Biochemist: The target is a bacterial cupin domain protein, with this sequence: MKVIDHAKQPLDTWRDGVMTRMRVSATVGARQLCIFEQYCDPGLGAPVHLHAVEEVLEIIAGTAEITVHDATVTVGADQSVLIPAGARHSFRNVGRDILHVRATLAAPIFEASYADRNEIARRYVPDEA

The starting antibody Fv, numbered sequentially along each chain, is: VH: EVQLVQSGAEVKKPGASVKVSCKASGYDFLLRYVYWVRQAPGQGLEWIGEIIPLNDKKNFNEKFKSRATLTVDTSTSTAYLELSSLRSEDTAVYYCARLTGEAYWGQGTLVTVSS VL: DIQMTQSPSSLSASVGDRVTITCKASQNNERFFAWFQQKPGKAPKGLIRSATTLESGVPSRFSGSGSGTDFTLTISSLQPEDFATYYCQQGTYTSVTFGQGTKVEIK

The two are predicted to dock like this:
């Protein structure tokens, strides 16, 4: 059993106006999933990408526009979007406050495929022991 | 209950600066813009600028950008507006507000600029 | 920046009248469009957010409508407590603009 103190975990800037806290991942011993939160400035979010694994994107606060394949929906607090493995998706904050989302991936690290080659595709990979 | 409580009235001379505080409670201070709006006597509402406490991002009305400074103290959930190089036309009631979702306004702070 | 033209600047009306106030915005941004009420000596109070959504506790006689660049606040049957100044507000992701206000007075 491992208790994780989230207050001690850093907020990482993934891109301008998008900050991420990795709550549970391989860096704290997870083997099958990761859970992270993102805080997105108005108009910002994640560009089109996909994961090899299933994702749940939960809206904790604010309003997001989420596109999966060719379908676009607007979602707010206490709603989640289930994103199939391999599905291209994006989202953006369509509100005037910080968008706070929580994502769960069925993999112990963050790994994504982006069209933009400047995006960091793998994150929170533990150092070799 | 959401509350925005502002500092008291100020009397200043031309050329001075004023700093108005706005203490927020009842909501997640980090995730919401704090808006600053003023109203000169007999006039309408004028947006000065806004700040998101989480990452200190700011937007300004260009009219005020050179003279207005927006800051926050996240440990006390307090936002500050500082307006420098005051002139008589800066005499107004200054409001802080949360203008997204349900709107909430501070009680206002009268700043009087006179020689 | 968004330019806002609010009309009329003032109006006189009787209790029970239907009152209509309009705002024309230079850009379409209805999700950031709001209406506020202000009584003398008091801070403004939110009425309508996102162009059409009533804020909590606002009577159903208030309604907001419009899209694109033309927005309307309607009071279907004016009450004594509705004599106030009304402001429209529009914002982009990075800016906020208020209309110049409409004073609603007792006839």

Structural biologist: Every structure and every effect on binding here is computed, not measured.

Biochemist: The first step changes VH Tyr33 to Phe and VL Phe32 to Tyr. The tyrosine rests against target Pro42 and Arg96, the phenylalanine against target Val94, Gly95 and Arg96. Does this enhance binding?

Structural biologist: No, predicted binding falls sharply. The complex has no reliable modelled arrangement, so neither hydroxyl change can be singled out.

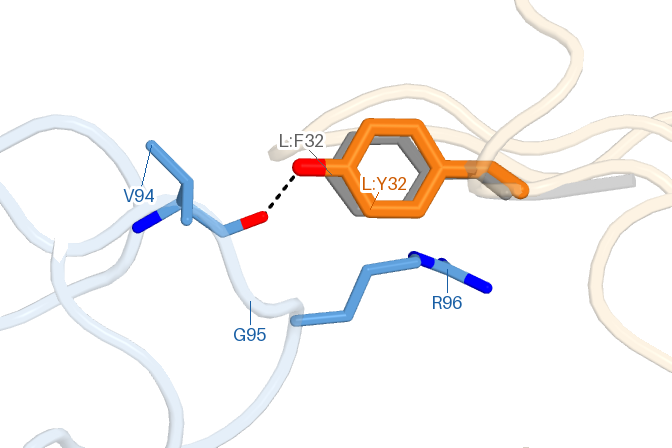
VL Phe32 to Tyr beside target Val94, Gly95 and Arg96, with the old side chain gray, the new one orange and target residues blue. These views use one predicted model apiece and draw its polar contacts as dashes; the discussion ignores those that don't recur across predictions.

Biochemist: Can VH Tyr33 to Val, alone, be regarded as beneficial?

Structural biologist: Yes, the predicted gain is large, and this becomes the baseline. The ring's contacts go, but the valine's backbone hydrogen-bonds to target Asp97, and VL Ser95 gains a backbone hydrogen bond with target Arg96. A smaller side chain may let this target loop settle closer.

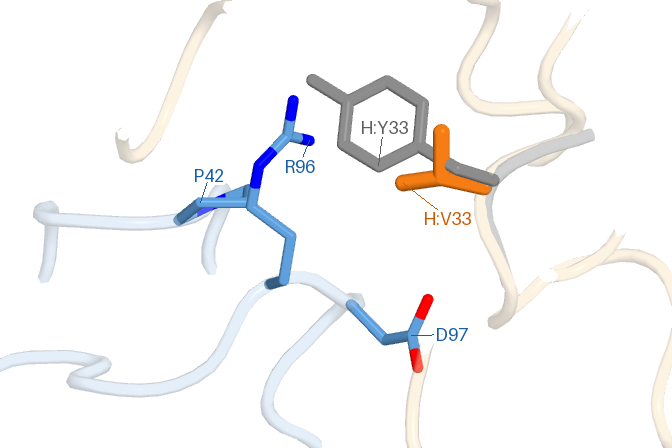
VH Tyr33 to Val, with target Pro42, Arg96 and Asp97.

Biochemist: VH Leu31 lies against target Tyr39 and Ile98, and pairs backbones with the latter. Is Leu31 to Gly beneficial, detrimental or neutral?

Structural biologist: Detrimental, in the prediction. The backbone hydrogen bond survives but the packing disappears, suggesting that covering this hydrophobic patch matters.

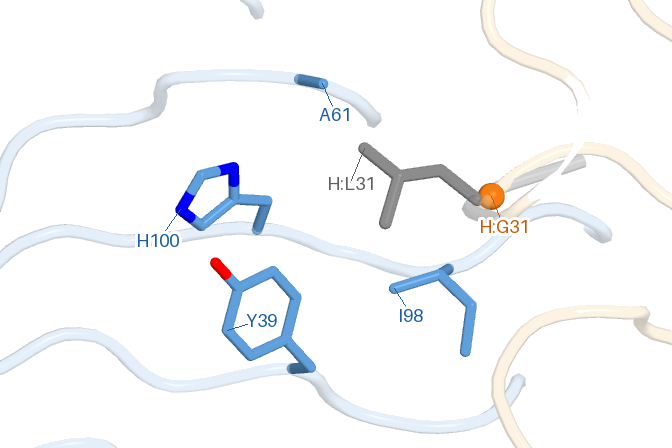
VH Leu31 to Gly near target Tyr39 and Ile98.

Biochemist: VL Thr94 only grazes target Arg96, while VL Ser95 has that backbone hydrogen bond. Do Thr94 to Gln and Ser95 to Arg together improve binding?

Structural biologist: No, they greatly reduce predicted binding. The bond is lost, and both new residues hardly reach Arg96. Added bulk or positive charge near that arginine could be responsible.

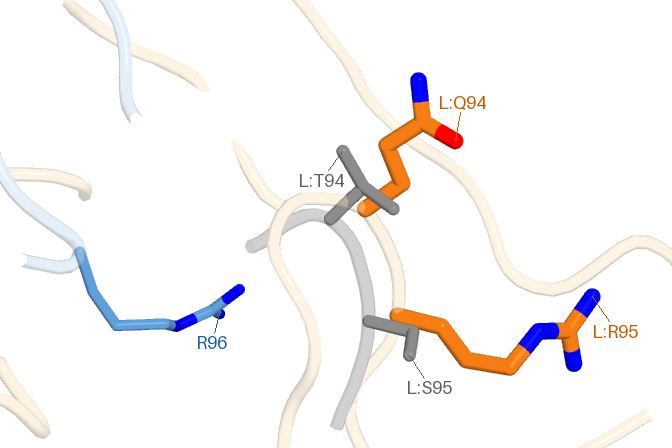
VL Thr94 to Gln and Ser95 to Arg, with target Arg96.

Biochemist: VL Thr92 also makes a backbone hydrogen bond with target Arg96. Is Thr92 to Asp helpful?

Structural biologist: It is predicted to be inconsequential, so threonine stays. Aspartate keeps the bond without adding a salt bridge, which may explain why its charge earns nothing.

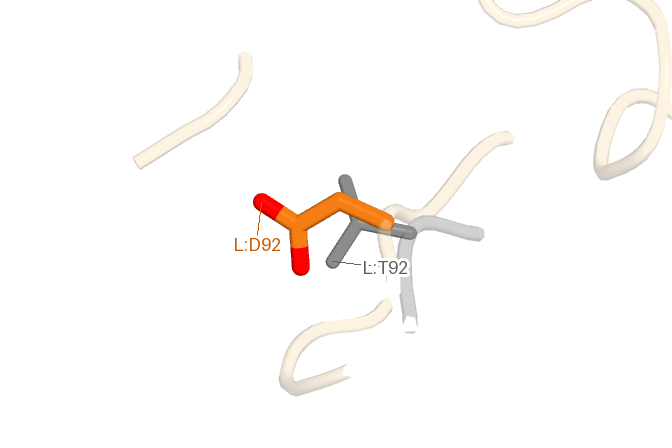
VL Thr92 to Asp, with no target residue near enough to be drawn.

Biochemist: How would you label VL Thr92 to Arg combined with VL Arg31 to Ser? Arg31 leans on target Val94.

Structural biologist: Detrimental to predicted binding. Ser31 has no lasting target contact, and VL Arg92 loses the backbone bond. VL Gly91 picks one up, but VH Tyr35 loses its hold on target Arg96. Disturbing that arginine's surroundings may be the cost, though the mutations cannot be separated.

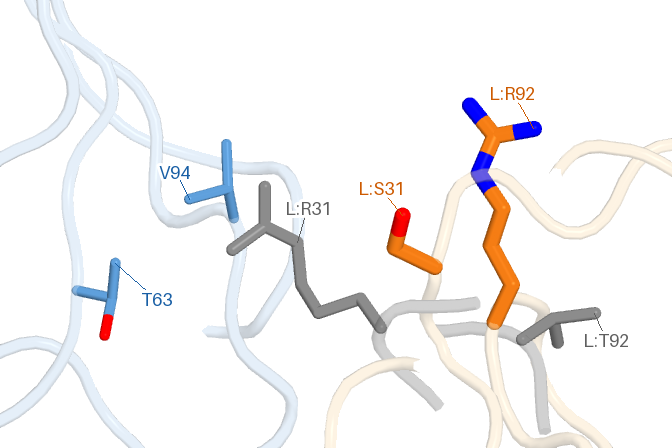
VL Arg31 to Ser and Thr92 to Arg, with target Thr63 and Val94.

Biochemist: In the baseline, VH Tyr35 packs and hydrogen-bonds with target Arg96, and VL Phe32 covers target Gly95 and Arg96. Do VH Tyr35 to Asn and VL Phe32 to Pro strengthen binding?

Structural biologist: No, modelled binding is far weaker. Asparagine scarcely reaches Arg96, and proline makes no steady contact. Removing both rings probably leaves the arginine poorly supported.

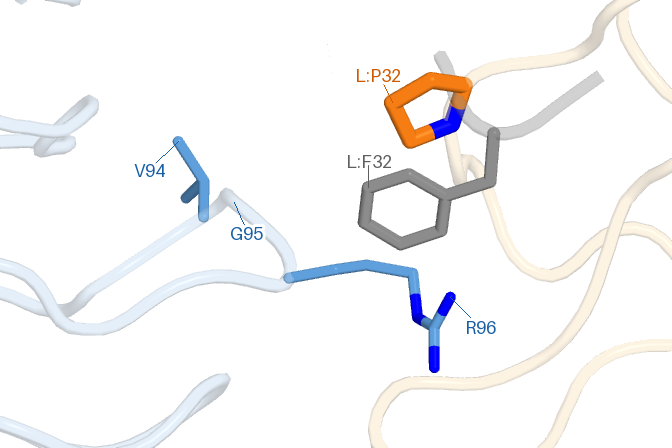
VL Phe32 to Pro beside target Val94, Gly95 and Arg96.

Biochemist: VH Leu54 touches target Tyr39 and Ile98. Is Leu54 to Phe beneficial?

Structural biologist: Yes, it is predicted to help and joins the baseline. The ring keeps both contacts and extends to target Leu11 and Met19. Broader hydrophobic coverage seems to outweigh a backbone hydrogen bond lost between VL Tyr93 and target Arg96.

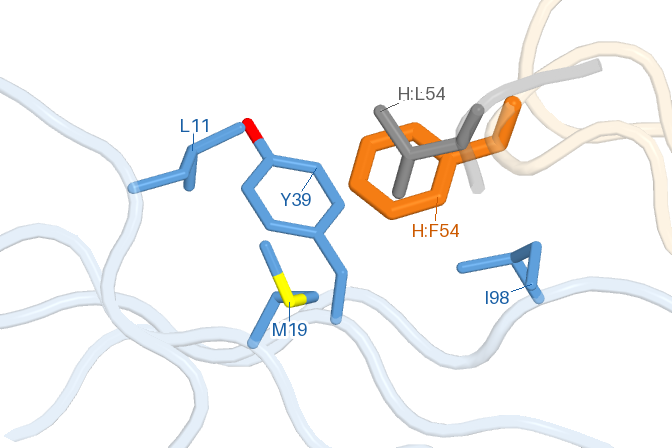
VH Leu54 to Phe among target Leu11, Met19, Tyr39 and Ile98.

Biochemist: VH Arg32 packs against target Asp97 and forms a salt bridge with it. Which label fits Arg32 to His?

Structural biologist: Detrimental, as computed. Histidine still packs there, but offers a hydrogen bond in place of the salt bridge, and VL Ser95 loses its bond with target Arg96. Either loss might matter in this baseline.

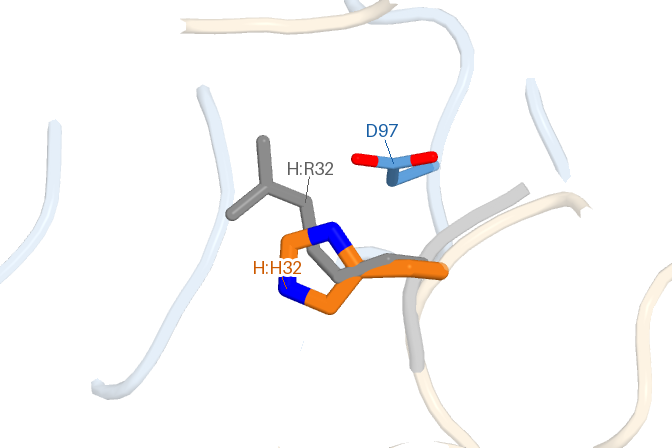
VH Arg32 to His, with target Asp97.

Biochemist: VH Thr100 contacts target Arg96 and Asp97, hydrogen-bonding to the latter. Does Thr100 to Lys, together with VH Arg32 to Leu, enhance binding?

Structural biologist: No, predicted binding drops steeply. Leucine merely touches Asp97, while lysine lies against Arg96. The aspartate loses two polar partners and the arginine gains a positive neighbor, both plausibly costly.

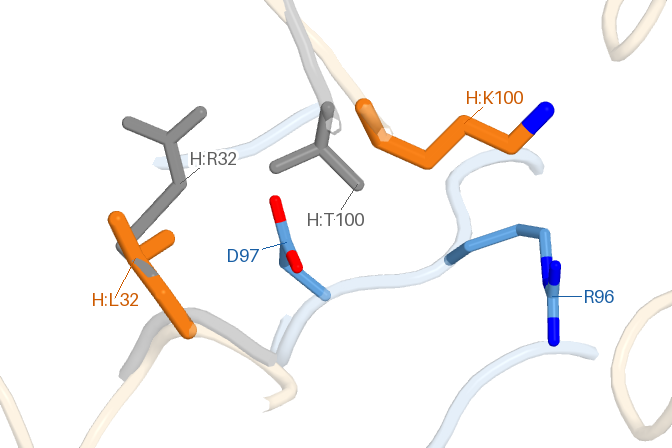
VH Arg32 to Leu and Thr100 to Lys, with target Arg96 and Asp97.

Biochemist: Next come VH Thr100 to Gly and VL Arg31 to Ile, at the residue touching target Val94. Is the pair beneficial?

Structural biologist: Yes, in the prediction, and both are carried forward. Neither new residue makes much contact. Instead, target Arg96 gains packing from VH Leu99 and a hydrogen bond from VL Gln89, losing its packing with VH Tyr35 and its salt bridge with VH Glu50. Glycine may make room for this rearrangement, but neither mutation is isolated.

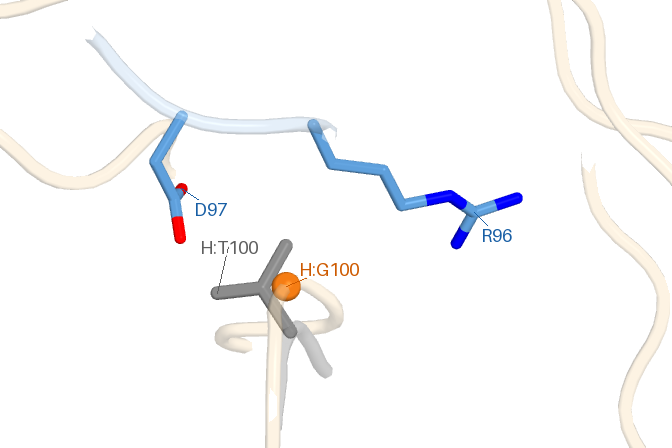
VH Thr100 to Gly beside target Arg96 and Asp97.

Biochemist: On this baseline, VH Arg32 still forms its salt bridge with target Asp97. Is Arg32 to His now beneficial, detrimental or neutral?

Structural biologist: Neutral, by prediction, so arginine stays. Histidine again hydrogen-bonds to Asp97, and VH Leu99 slips off target Arg96. The contacts don't explain the milder outcome, but the salt bridge's value appears to depend on context.

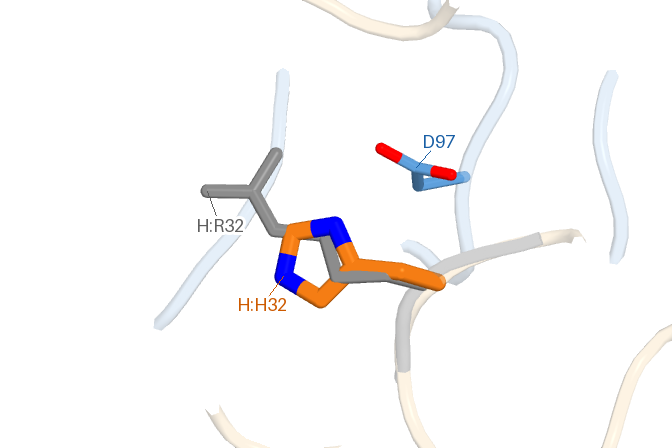
VH Arg32 to His next to target Asp97.

Biochemist: VH Leu99 packs against target Arg96. VL Tyr93 covers target Pro42, Gly43 and Val94 and hydrogen-bonds to target Arg92. Do VH Leu99 to Ala and VL Tyr93 to Asp improve binding?

Structural biologist: No, the predicted loss is large. Alanine has no stable contact, aspartate only brushes Pro42 and Arg96, and VL Gln89 loses its hydrogen bond. VH Tyr35 regains one to Arg96, apparently too little to replace the packing.

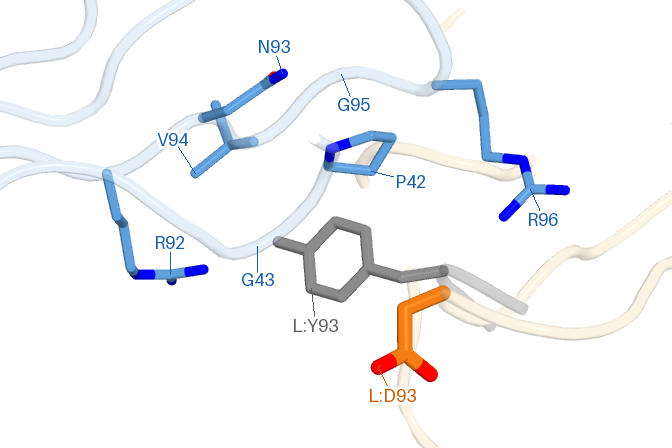
VL Tyr93 to Asp, with target Pro42, Gly43 and Arg92 through Arg96.

Biochemist: Is VL Tyr93 to Arg, alone, good for engagement?

Structural biologist: No, it is predicted to be detrimental. Arginine keeps contact with target Pro42 and Gly43, but loses Val94 and puts a positive charge near target Arg92 in place of the hydrogen bond. Tyrosine probably suits this site by supplying both a flat surface and a hydroxyl.

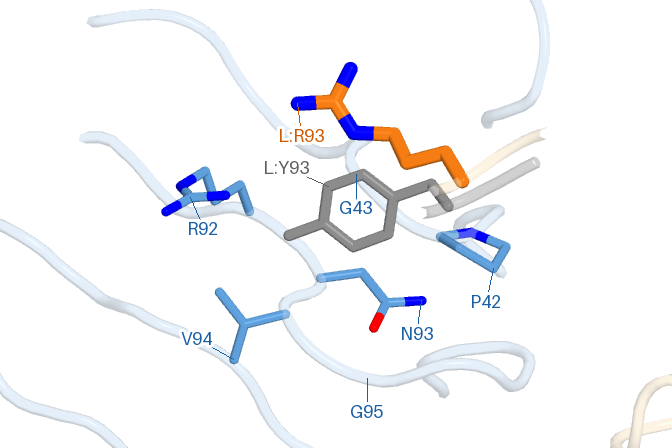
VL Tyr93 to Arg, with target Pro42, Gly43, Arg92 and Val94.

Biochemist: VH Val33 has its backbone bond to target Asp97, while VH Tyr35 now only skims target Arg96. What is your label for Val33 to Pro with Tyr35 to Asn?

Structural biologist: Strongly detrimental, as modelled. Proline touches both target residues but loses the bond, perhaps because it lacks an amide hydrogen. Asparagine stays marginal. Arg96 also trades VH Leu99 and VL Gln89 for VH Glu50 and VL Thr92, so the blame is uncertain.

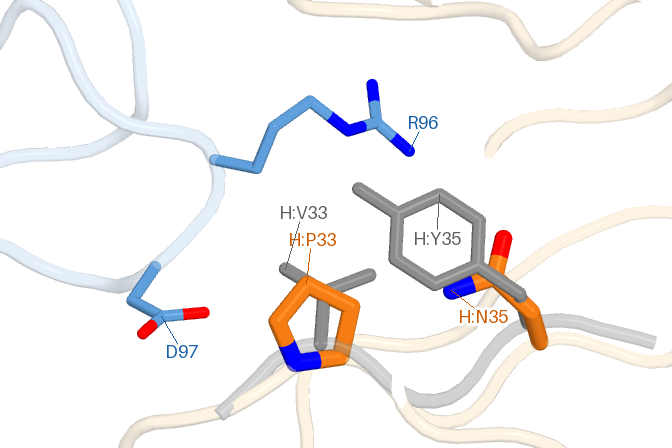
VH Val33 to Pro and Tyr35 to Asn, with target Arg96 and Asp97.

Biochemist: VH Asn55 hydrogen-bonds to target Asp41. Does Asn55 to Tyr enhance binding?

Structural biologist: No, it greatly reduces predicted binding. Tyrosine hydrogen-bonds to the backbone of target Gly17 and Tyr39 and packs against target Met19, Asp41 and Ile98. However, the Asp41 hydrogen bond goes, and VH Phe54 loses Ile98. The new ring may crowd out better interactions.

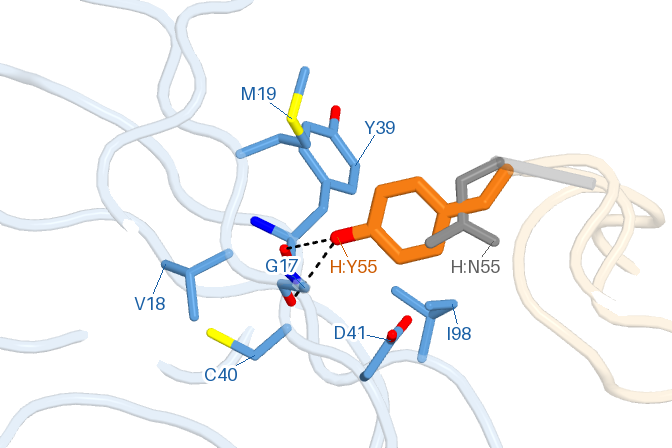
VH Asn55 to Tyr among target Gly17, Met19, Tyr39, Asp41 and Ile98.

Biochemist: Which design comes out best overall?

Structural biologist: The one with VH Tyr33 to Val, Leu54 to Phe and Thr100 to Gly, plus VL Arg31 to Ile. It is predicted to bind far better than the start, with a confidently modelled interface: VH: EVQLVQSGAEVKKPGASVKVSCKASGYDFLLRVVYWVRQAPGQGLEWIGEIIPFNDKKNFNEKFKSRATLTVDTSTSTAYLELSSLRSEDTAVYYCARLGGEAYWGQGTLVTVSS VL: DIQMTQSPSSLSASVGDRVTITCKASQNNEIFFAWFQQKPGKAPKGLIRSATTLESGVPSRFSGSGSGTDFTLTISSLQPEDFATYYCQQGTYTSVTFGQGTKVEIK

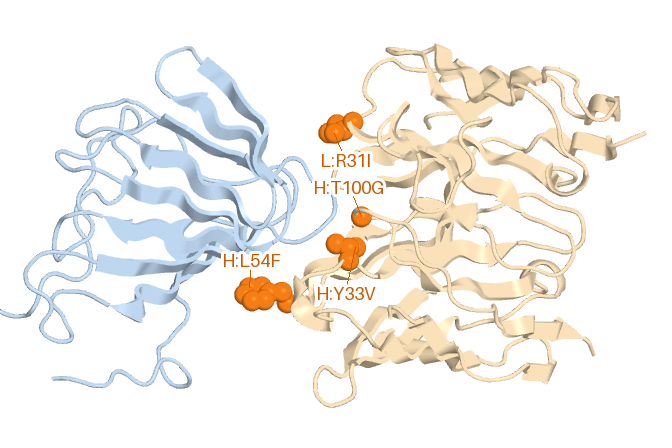
The final complex, with the target pale blue, the binder pale orange and side chains that differ from the start as orange spheres.

Biochemist: What does this target want from a binder?

Structural biologist: The predictions favor a close fit around the target loop from Val94 to Ile98. Target Arg96 sits against aromatic VL Phe32 and aliphatic VH Leu99, with a hydrogen bond from VL Gln89. Target Asp97 pairs with the backbone of compact VH Val33 and with VH Arg32, where histidine can also serve in the final design. Glycine suits VH position 100, at least alongside VL Ile31.

The target's hydrophobic patch of Leu11, Met19, Tyr39 and Ile98 favors sizeable nonpolar partners, VH Leu31 and Phe54. Target Asp41 is met by small, polar VH Asn55 and positive VH Lys57, and VL Tyr93 spans target Pro42 to Arg92.

The predictions argue against stripping that packing or placing a ring at VH position 55. They also caution against new positive charges near target Arg92 or Arg96, and against proline at VH position 33, though much of that evidence comes from paired mutations.